Client: The target is single-stranded DNA-binding protein from an Acidimicrobiia bacterium: MDMNLVVLTGTLATAPELREFASGARLFRMLVTVRQDEPRKRVDVVPVTLWDPPASLLAEKLERGRRVMVIGAAQRRFWEAKEGRKNRVEIVADHVTPRPVDAEADESG

The starting nanobody, numbered sequentially like the target, is: DVQLVESGGGLVQPGGSLRLSCAASESISSINPIAWYRQGPGEQRELVAVIRFLGTTRYADSVKGRFTISRDNAKNMVYLLMSNLRPEDTAVYYCNRDPDNPWGQGTQVTVSS

A model of the two together, with the target as the first chain:
């Protein structure tokens, strides 16, 4: 039995995008910046897609810089582009958990 | 590309049960989510049930308590068990991973006496 499970934390590189379909399906896409200091410094921007996002997550109004945890699976997505057939590995999420925000609005000083 | 093929539809009396099957051409262990949709005569396709790879499910209110979505990763199958069927459940049922993907032929479910 093959295993495919990804768990990561990071910060949103941009505001997530929500796409709605006539059928009522919803697609929530985001880019998560993952930083590592060890074994060496690197920064990866990881595409993450969450189908049928919970309303509570949409109500968070997530923005660039918000810290999130993602649980999902790695999946290679293929599509046709003008330059030919393209593909990209993305994380298709089962769960996206934003870090709680307590009076996080930064006051000058 | 992953191909999904629906089967298991048929004619059933009100109150009856059917199990629909969604067979995948590749492993479904990394496909998230897989969902069932239906389209009644003259209607738009609507979402019926969703299952994620970790097993989280969600249902349309109209079928909650009557329909059960499940998956068997070893067999590359997703199922929709429909119980207590009503005439308004009559539709062509489709499974799909991504609404931007081409839809399959679907499987007809007809609930009639």
């Amino acid at each position: 039995m093959d295993m495919n499970l990804v768990v990561l934390t990071g910060t949103l590189a941009t505001a997530p995008e929500l796409r709605e379909f006539a059928s009522g399906a919803r697609l929530f896409r985001m880019l998560v910046t993952v930083r590592q200091d060890e074994p060496r410094k690197r920064v990866d921007v990881v595409p993450v897609t969450l189908w049928d996002p919970p309303a509570s997550l949409l109500a968070e109004k997530l923005e660039r810089g918000r810290r999130v945890m993602v649980i999902g699976a790695a999946q290679r997505r293929f599509w046709e582009a003008k330059e030919g057939r393209k593909n990209r590995v993305e994380i298709v999420a089962d769960h996206v958990t934003p870090r709680p925000v307590d009076a996080e609005a930064d006051e000058s000083g | 590309d992953v191909q999904l093929v629906e089967s298991g539809g048929g004619l059933v009396q009100p109150g009856g049960s059917l199990r629909l099957s969604c067979a995948a051409s590749e492993s479904i262990s990394s496909i998230n989510p897989i969902a069932w949709y239906r389209q009644g005569p003259g209607e738009q396709r609507e979402l019926v049930a969703v299952i994620r790879f970790l097993g989280t499910t969600r249902y349309a209110d109209s079928v909650k308590g009557r329909f059960t979505i499940s998956r068997d990763n070893a067999k590359n199958m997703v199922y929709l068990l429909m119980s207590n069927l009503r005439p308004e459940d009559t539709a062509v049922y489709y499974c799909n991973r991504d609404p931007d993907n081409p839809w399959g032929q679907g499987t007809q479910v007809t609930v009639s006496s």

Consultant: All structures and binding changes here are computed predictions, not lab measurements.

Client: Any binding penalty from T56S?

Consultant: None predicted, and no bonus either. Threonine or serine, this CDR2 residue only grazes the target's Asp94, so the missing methyl group seems unimportant. The starting design remains the running best.

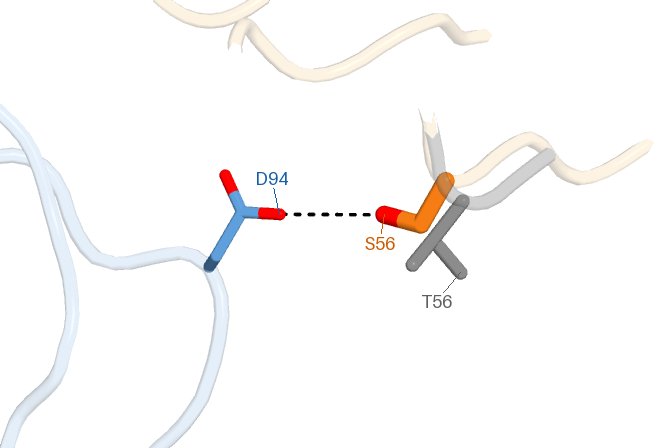
T56S beside target Asp94, with the old side chain gray, the new one orange and the target blue. In every panel, a dashed line is a polar contact in that particular model; only those that persist from model to model count as bonds in the text.

Client: Should V50R be avoided?

Consultant: No, it boosts predicted binding. In CDR2, Val50 hardly reaches the target's Asp52. Arginine forms a salt bridge with that aspartate and rests against both it and target Trp51, so reach and positive charge probably both help. This mutant becomes the running best.

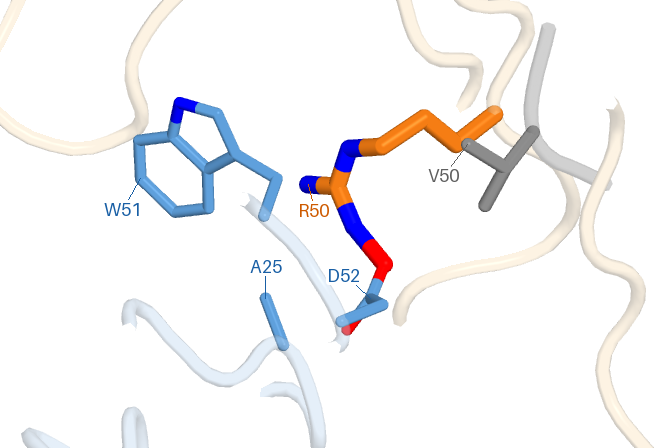
V50R with target Ala25, Trp51 and Asp52.

Client: Does P33Y+R50V make this binder stickier to the target?

Consultant: No, it is predicted to be far less sticky, with no reliable bound arrangement. It removes Arg50's salt bridge and replaces CDR1's Pro33, which lies against target Trp51, with a bulky ring. This mutant alone cannot divide the blame.

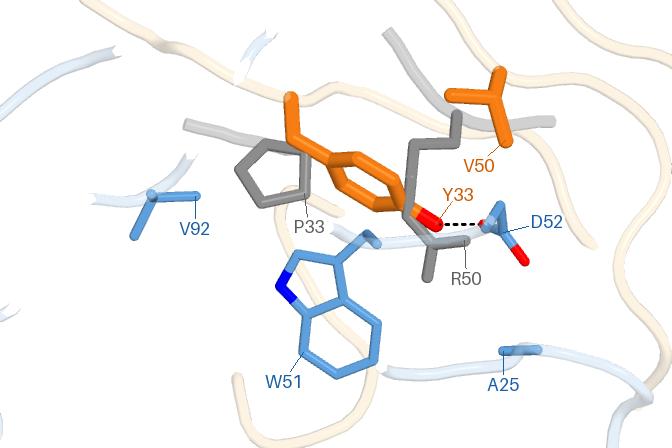
P33Y+R50V with target Ala25, Trp51, Asp52 and Val92.

Client: Which direction does binding move with R50K?

Consultant: Sharply downward in the prediction, leaving no trustworthy pose. Lysine keeps the charge, so charge alone appears insufficient. Arginine's longer reach and flat guanidinium group may fit target Trp51 and Asp52 better. Arg50 stays.

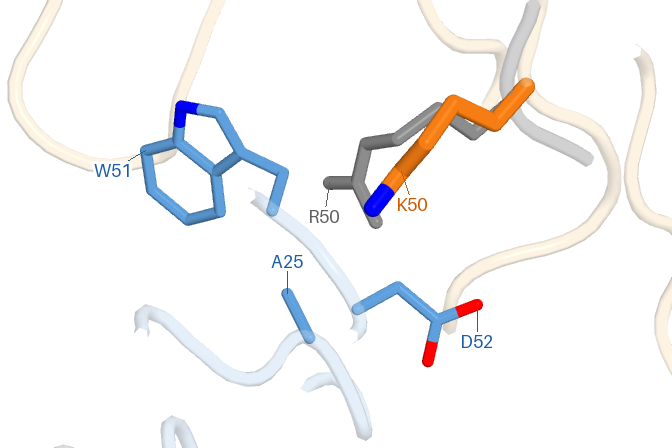
R50K with target Ala25, Trp51 and Asp52.

Client: Verdict on I31V?

Consultant: Neutral, as modelled. Either side chain at this CDR1 position just brushes target Gln75. Binder Leu54 picks up a contact with target Leu5, without evident benefit, and the edit is not kept.

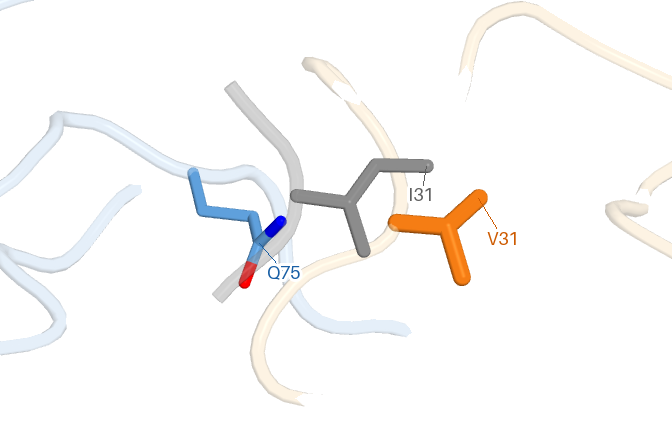
I31V beside target Gln75.

Client: Any binding penalty from P33A?

Consultant: None expected, nor any gain. Alanine still sits against target Trp51, suggesting that a small side chain suffices. Binder Asn32 loses its backbone hydrogen bond to target Gln75, and binder Asp98 and Asp100 lose their salt bridges to target Arg77, while binder Thr56 gains a hydrogen bond to target Asp94. The running best keeps Pro33.

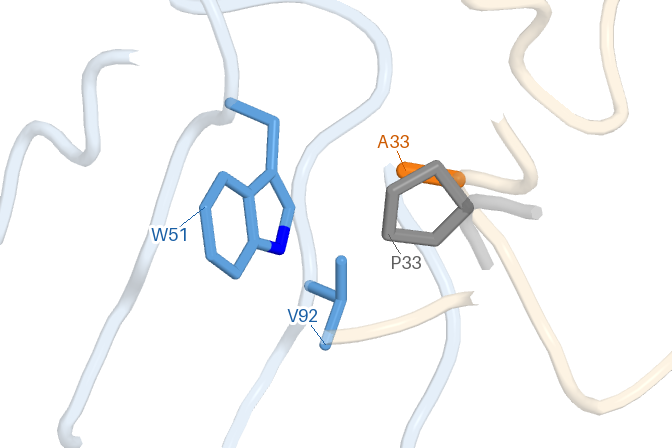
P33A with target Trp51 and Val92.

Client: Should D98H be avoided?

Consultant: Yes, predicted binding drops steeply. Asp98, in CDR3, leans on target Trp51 and pairs with target Arg77. Histidine is larger and lacks the negative charge. Either could matter, but the mutant cannot be placed well enough to tell.

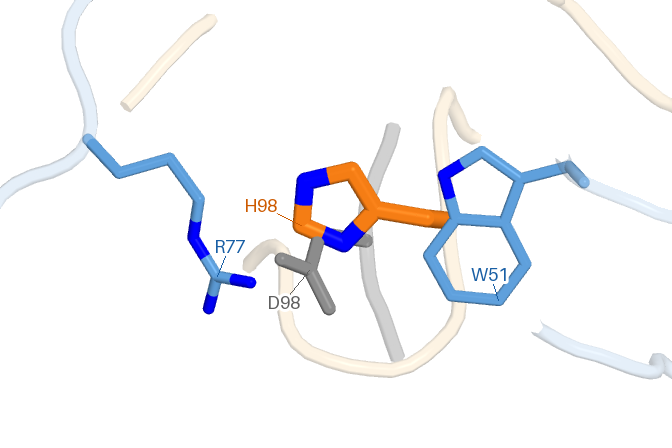
D98H with target Trp51 and Arg77.

Client: Does L54V make the binder stickier?

Consultant: No, less sticky in the model. CDR2's Leu54 touches target Asp94 and hydrogen-bonds to it through the backbone. Valine keeps the touch but loses the bond. Binder Asn32 also loses its bond to target Val92, and binder Phe53 leaves target Leu5. Perhaps the shorter, beta-branched side chain shifts the loop. Leu54 stays.

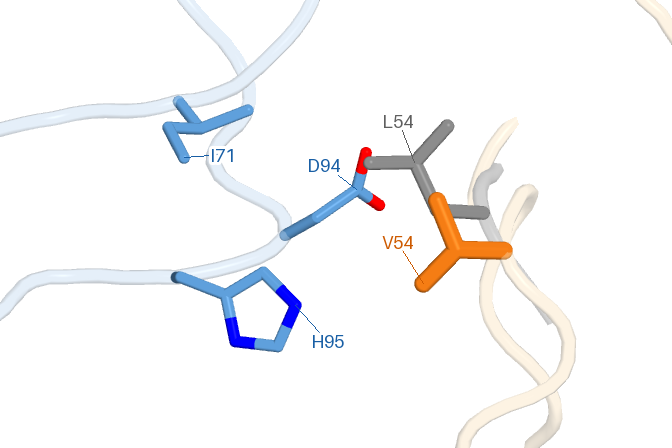
L54V with target Ile71, Asp94 and His95.

Client: Which direction does binding move with P33Y alone?

Consultant: Far downward, by prediction, with no dependable pose even though Arg50 is present. Since proline and alanine both fit against target Trp51, tyrosine is probably too large for the space.

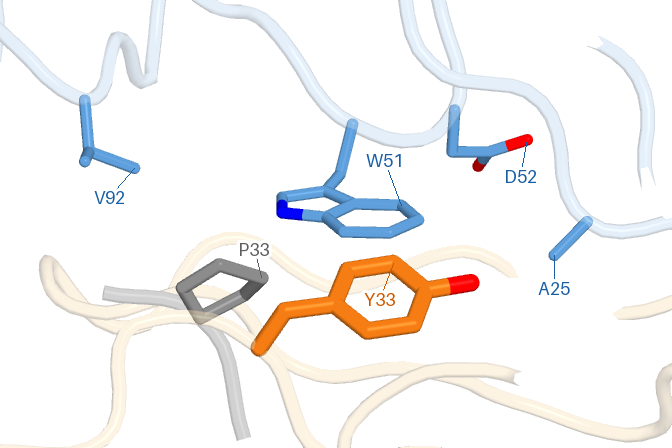
P33Y with target Ala25, Trp51, Asp52 and Val92.

Client: Verdict on P33L+R97L?

Consultant: Strongly detrimental, as computed, and the binder's placement becomes uncertain. Leucine at 33 may crowd target Trp51. CDR3's Arg97 only skims target Trp51 and Gln75, but might help shape its own loop, so neither edit can be singled out.

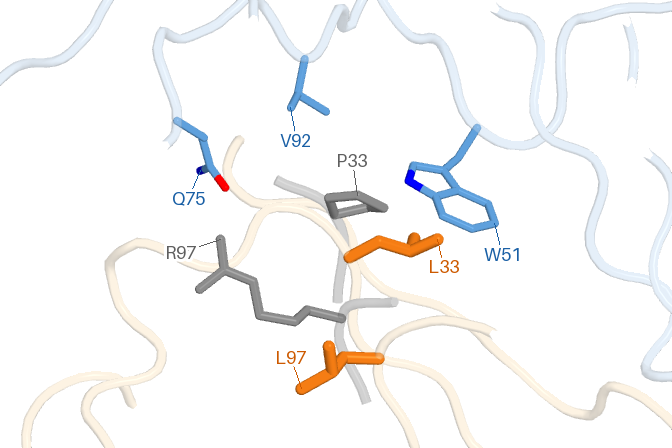
P33L+R97L with target Trp51, Gln75 and Val92.

Client: Any binding penalty from T56Y+D98F?

Consultant: Yes, a large predicted penalty, with no convincing complex. Binder Thr56 makes only glancing contact with target Asp94 and His95, whereas replacing binder Asp98 removes a salt bridge to target Arg77 and adds bulk beside target Trp51. That echoes D98H, though the tyrosine could contribute too. The running best still carries only V50R.

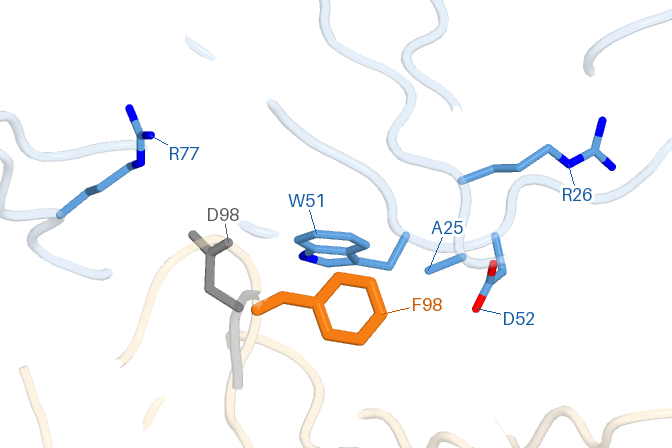
D98F laid onto the earlier design's pose, with target residues including Trp51, Asp52 and Arg77.

Client: Should R52K be avoided?

Consultant: No, it improves modelled binding. CDR2's Arg52 hydrogen-bonds to the target backbone at Trp51, Asp52 and Asp94. Lysine retains only the bond to Trp51 and still lies against Asp94, while binder Arg58 gains a bond to the backbone of target Gly24. The slimmer side chain may let its neighbours settle, although the contacts don't clearly explain the gain. R52K joins V50R in the running best.

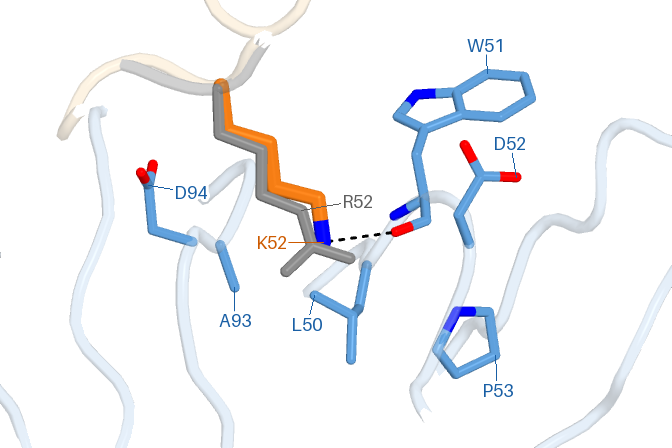
R52K with target residues including Trp51, Asp52 and Asp94.

Client: Does P99Y make the binder stickier?

Consultant: No, much less sticky, according to the prediction. CDR3's Pro99 nestles against the target's Phe21 and Trp51, and tyrosine keeps only Trp51. The salt bridges from binder Asp98 to target Arg77 and from binder Asp100 to target Arg19 disappear, as does binder Phe53's contact with target Asn4. Proline's rigid ring plausibly holds the flanking aspartates in position.

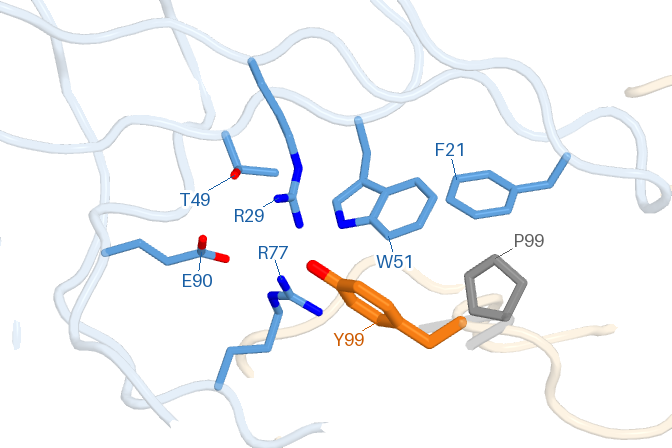
P99Y with target residues including Phe21, Trp51 and Arg77.

Client: Which direction does binding move with G55R+P99I?

Consultant: Downward, as modelled. CDR2 position 55 scarcely meets target Asp94 before or after. Ile99 preserves the contacts with target Phe21 and Trp51, yet the same CDR3 salt bridges vanish. New contacts from binder Lys52 to target Trp51 and from binder Thr56 to target Asp94 don't compensate. This fits a shaping role for proline, though G55R may share the blame. Neither edit is kept.

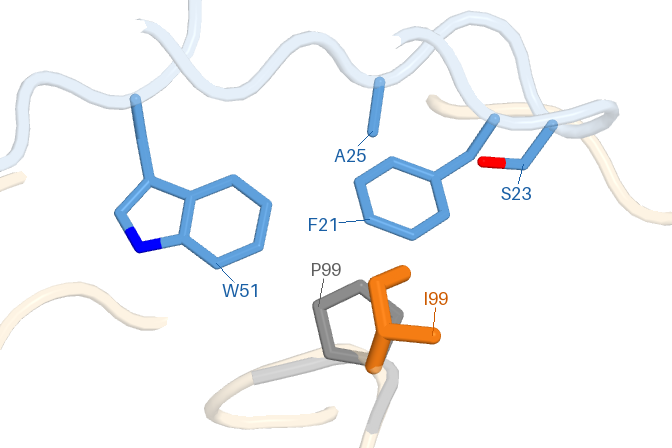
P99I with target Phe21, Ser23, Ala25 and Trp51.

Client: Verdict on R58E?

Consultant: Detrimental in the prediction. CDR2's Arg58 has a salt bridge to target Asp52 and a hydrogen bond to the backbone of target Gly24. Glutamate loses both and sits against Asp52, where like charges probably repel. CDR3's salt bridges to target Arg77 also go. Binder Leu54 and Thr56 gain contacts with target Ile71 and Asp94 respectively, but the running best is unchanged.

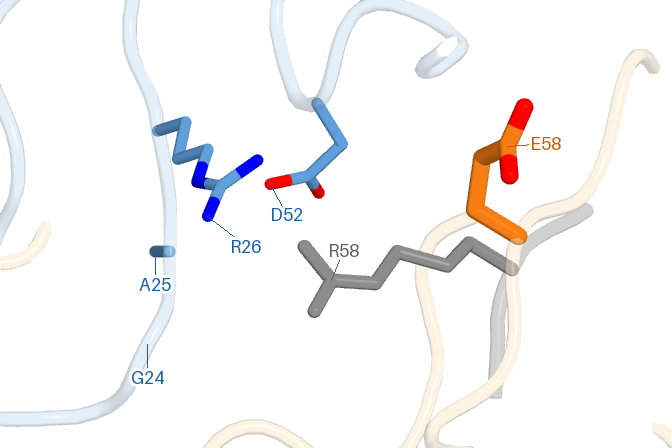
R58E with target Gly24, Ala25, Arg26 and Asp52.

Client: Any binding penalty from N32L+R58F?

Consultant: None; it's a predicted bonus, and both edits enter the running best. In CDR1, Leu32 keeps the backbone hydrogen bond to target Gln75 but gives up asparagine's bonds to target Val92 and Asp94. Phe58 loses arginine's salt bridge and hydrogen bond, yet still rests on target Asp52. Binder Thr56 now presses against target Asp94 and bonds to it through the backbone, while the bridges to target Arg77 are lost.

R58E shows similar shifts with the opposite outcome, so a neutral ring may suit this spot better than an acid. Neither edit appears alone, however, so the credit stays with the pair.

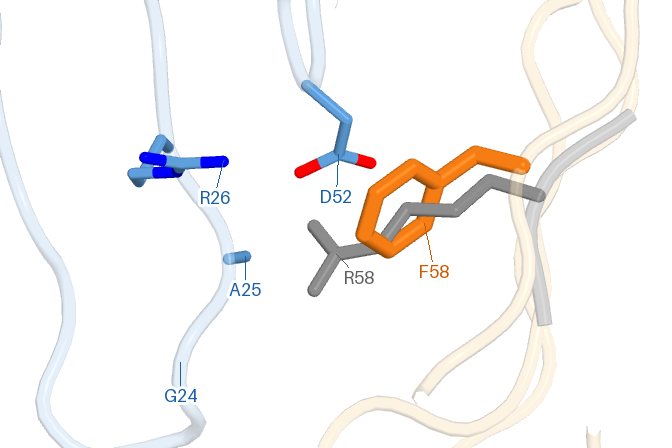
R58F with target Gly24, Ala25, Arg26 and Asp52.

Client: Which design is best overall?

Consultant: The one carrying N32L+V50R+R52K+R58F, which has a confidently modelled interface and is predicted to bind far better than the start: DVQLVESGGGLVQPGGSLRLSCAASESISSILPIAWYRQGPGEQRELVARIKFLGTTFYADSVKGRFTISRDNAKNMVYLLMSNLRPEDTAVYYCNRDPDNPWGQGTQVTVSS

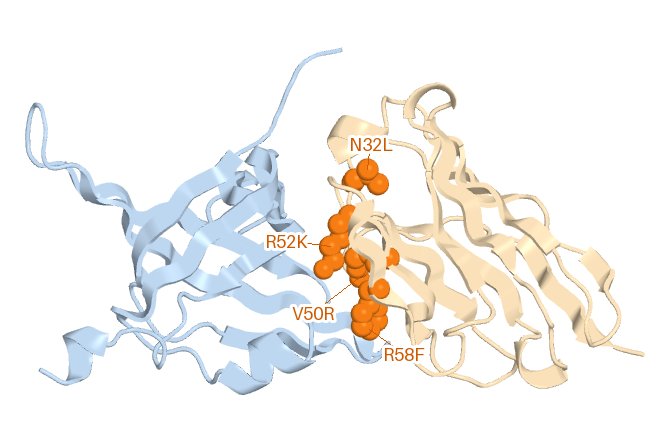
The whole final complex, with the target pale blue, the binder pale orange and side chains that differ from the start as orange spheres.

Client: What does this target want from a binder?

Consultant: The predictions favor a close fit around the target's Trp51 and Asp52. On the binder, that means arginine at 50, a small residue such as proline or alanine at 33, aspartate at 98, and proline at 99, which also meets target Phe21.

Around target Asp94, they favor binder Lys52 over arginine and Leu54 over valine, with Phe53 and Thr56 adding hydrogen bonds. Binder Leu32 and Phe58 are favored together. Framework Tyr37 and Leu47 meet target Ser23, and binder Asp100 pairs with target Arg19, though no edit probes those positions. Salt bridges to target Arg77 appear dispensable.

The predictions argue against tyrosine at binder position 33, lysine at 50, glutamate at 58, histidine at 98 and tyrosine at 99. Less certainly, they also discourage other bulky residues at 33, 98 and 99.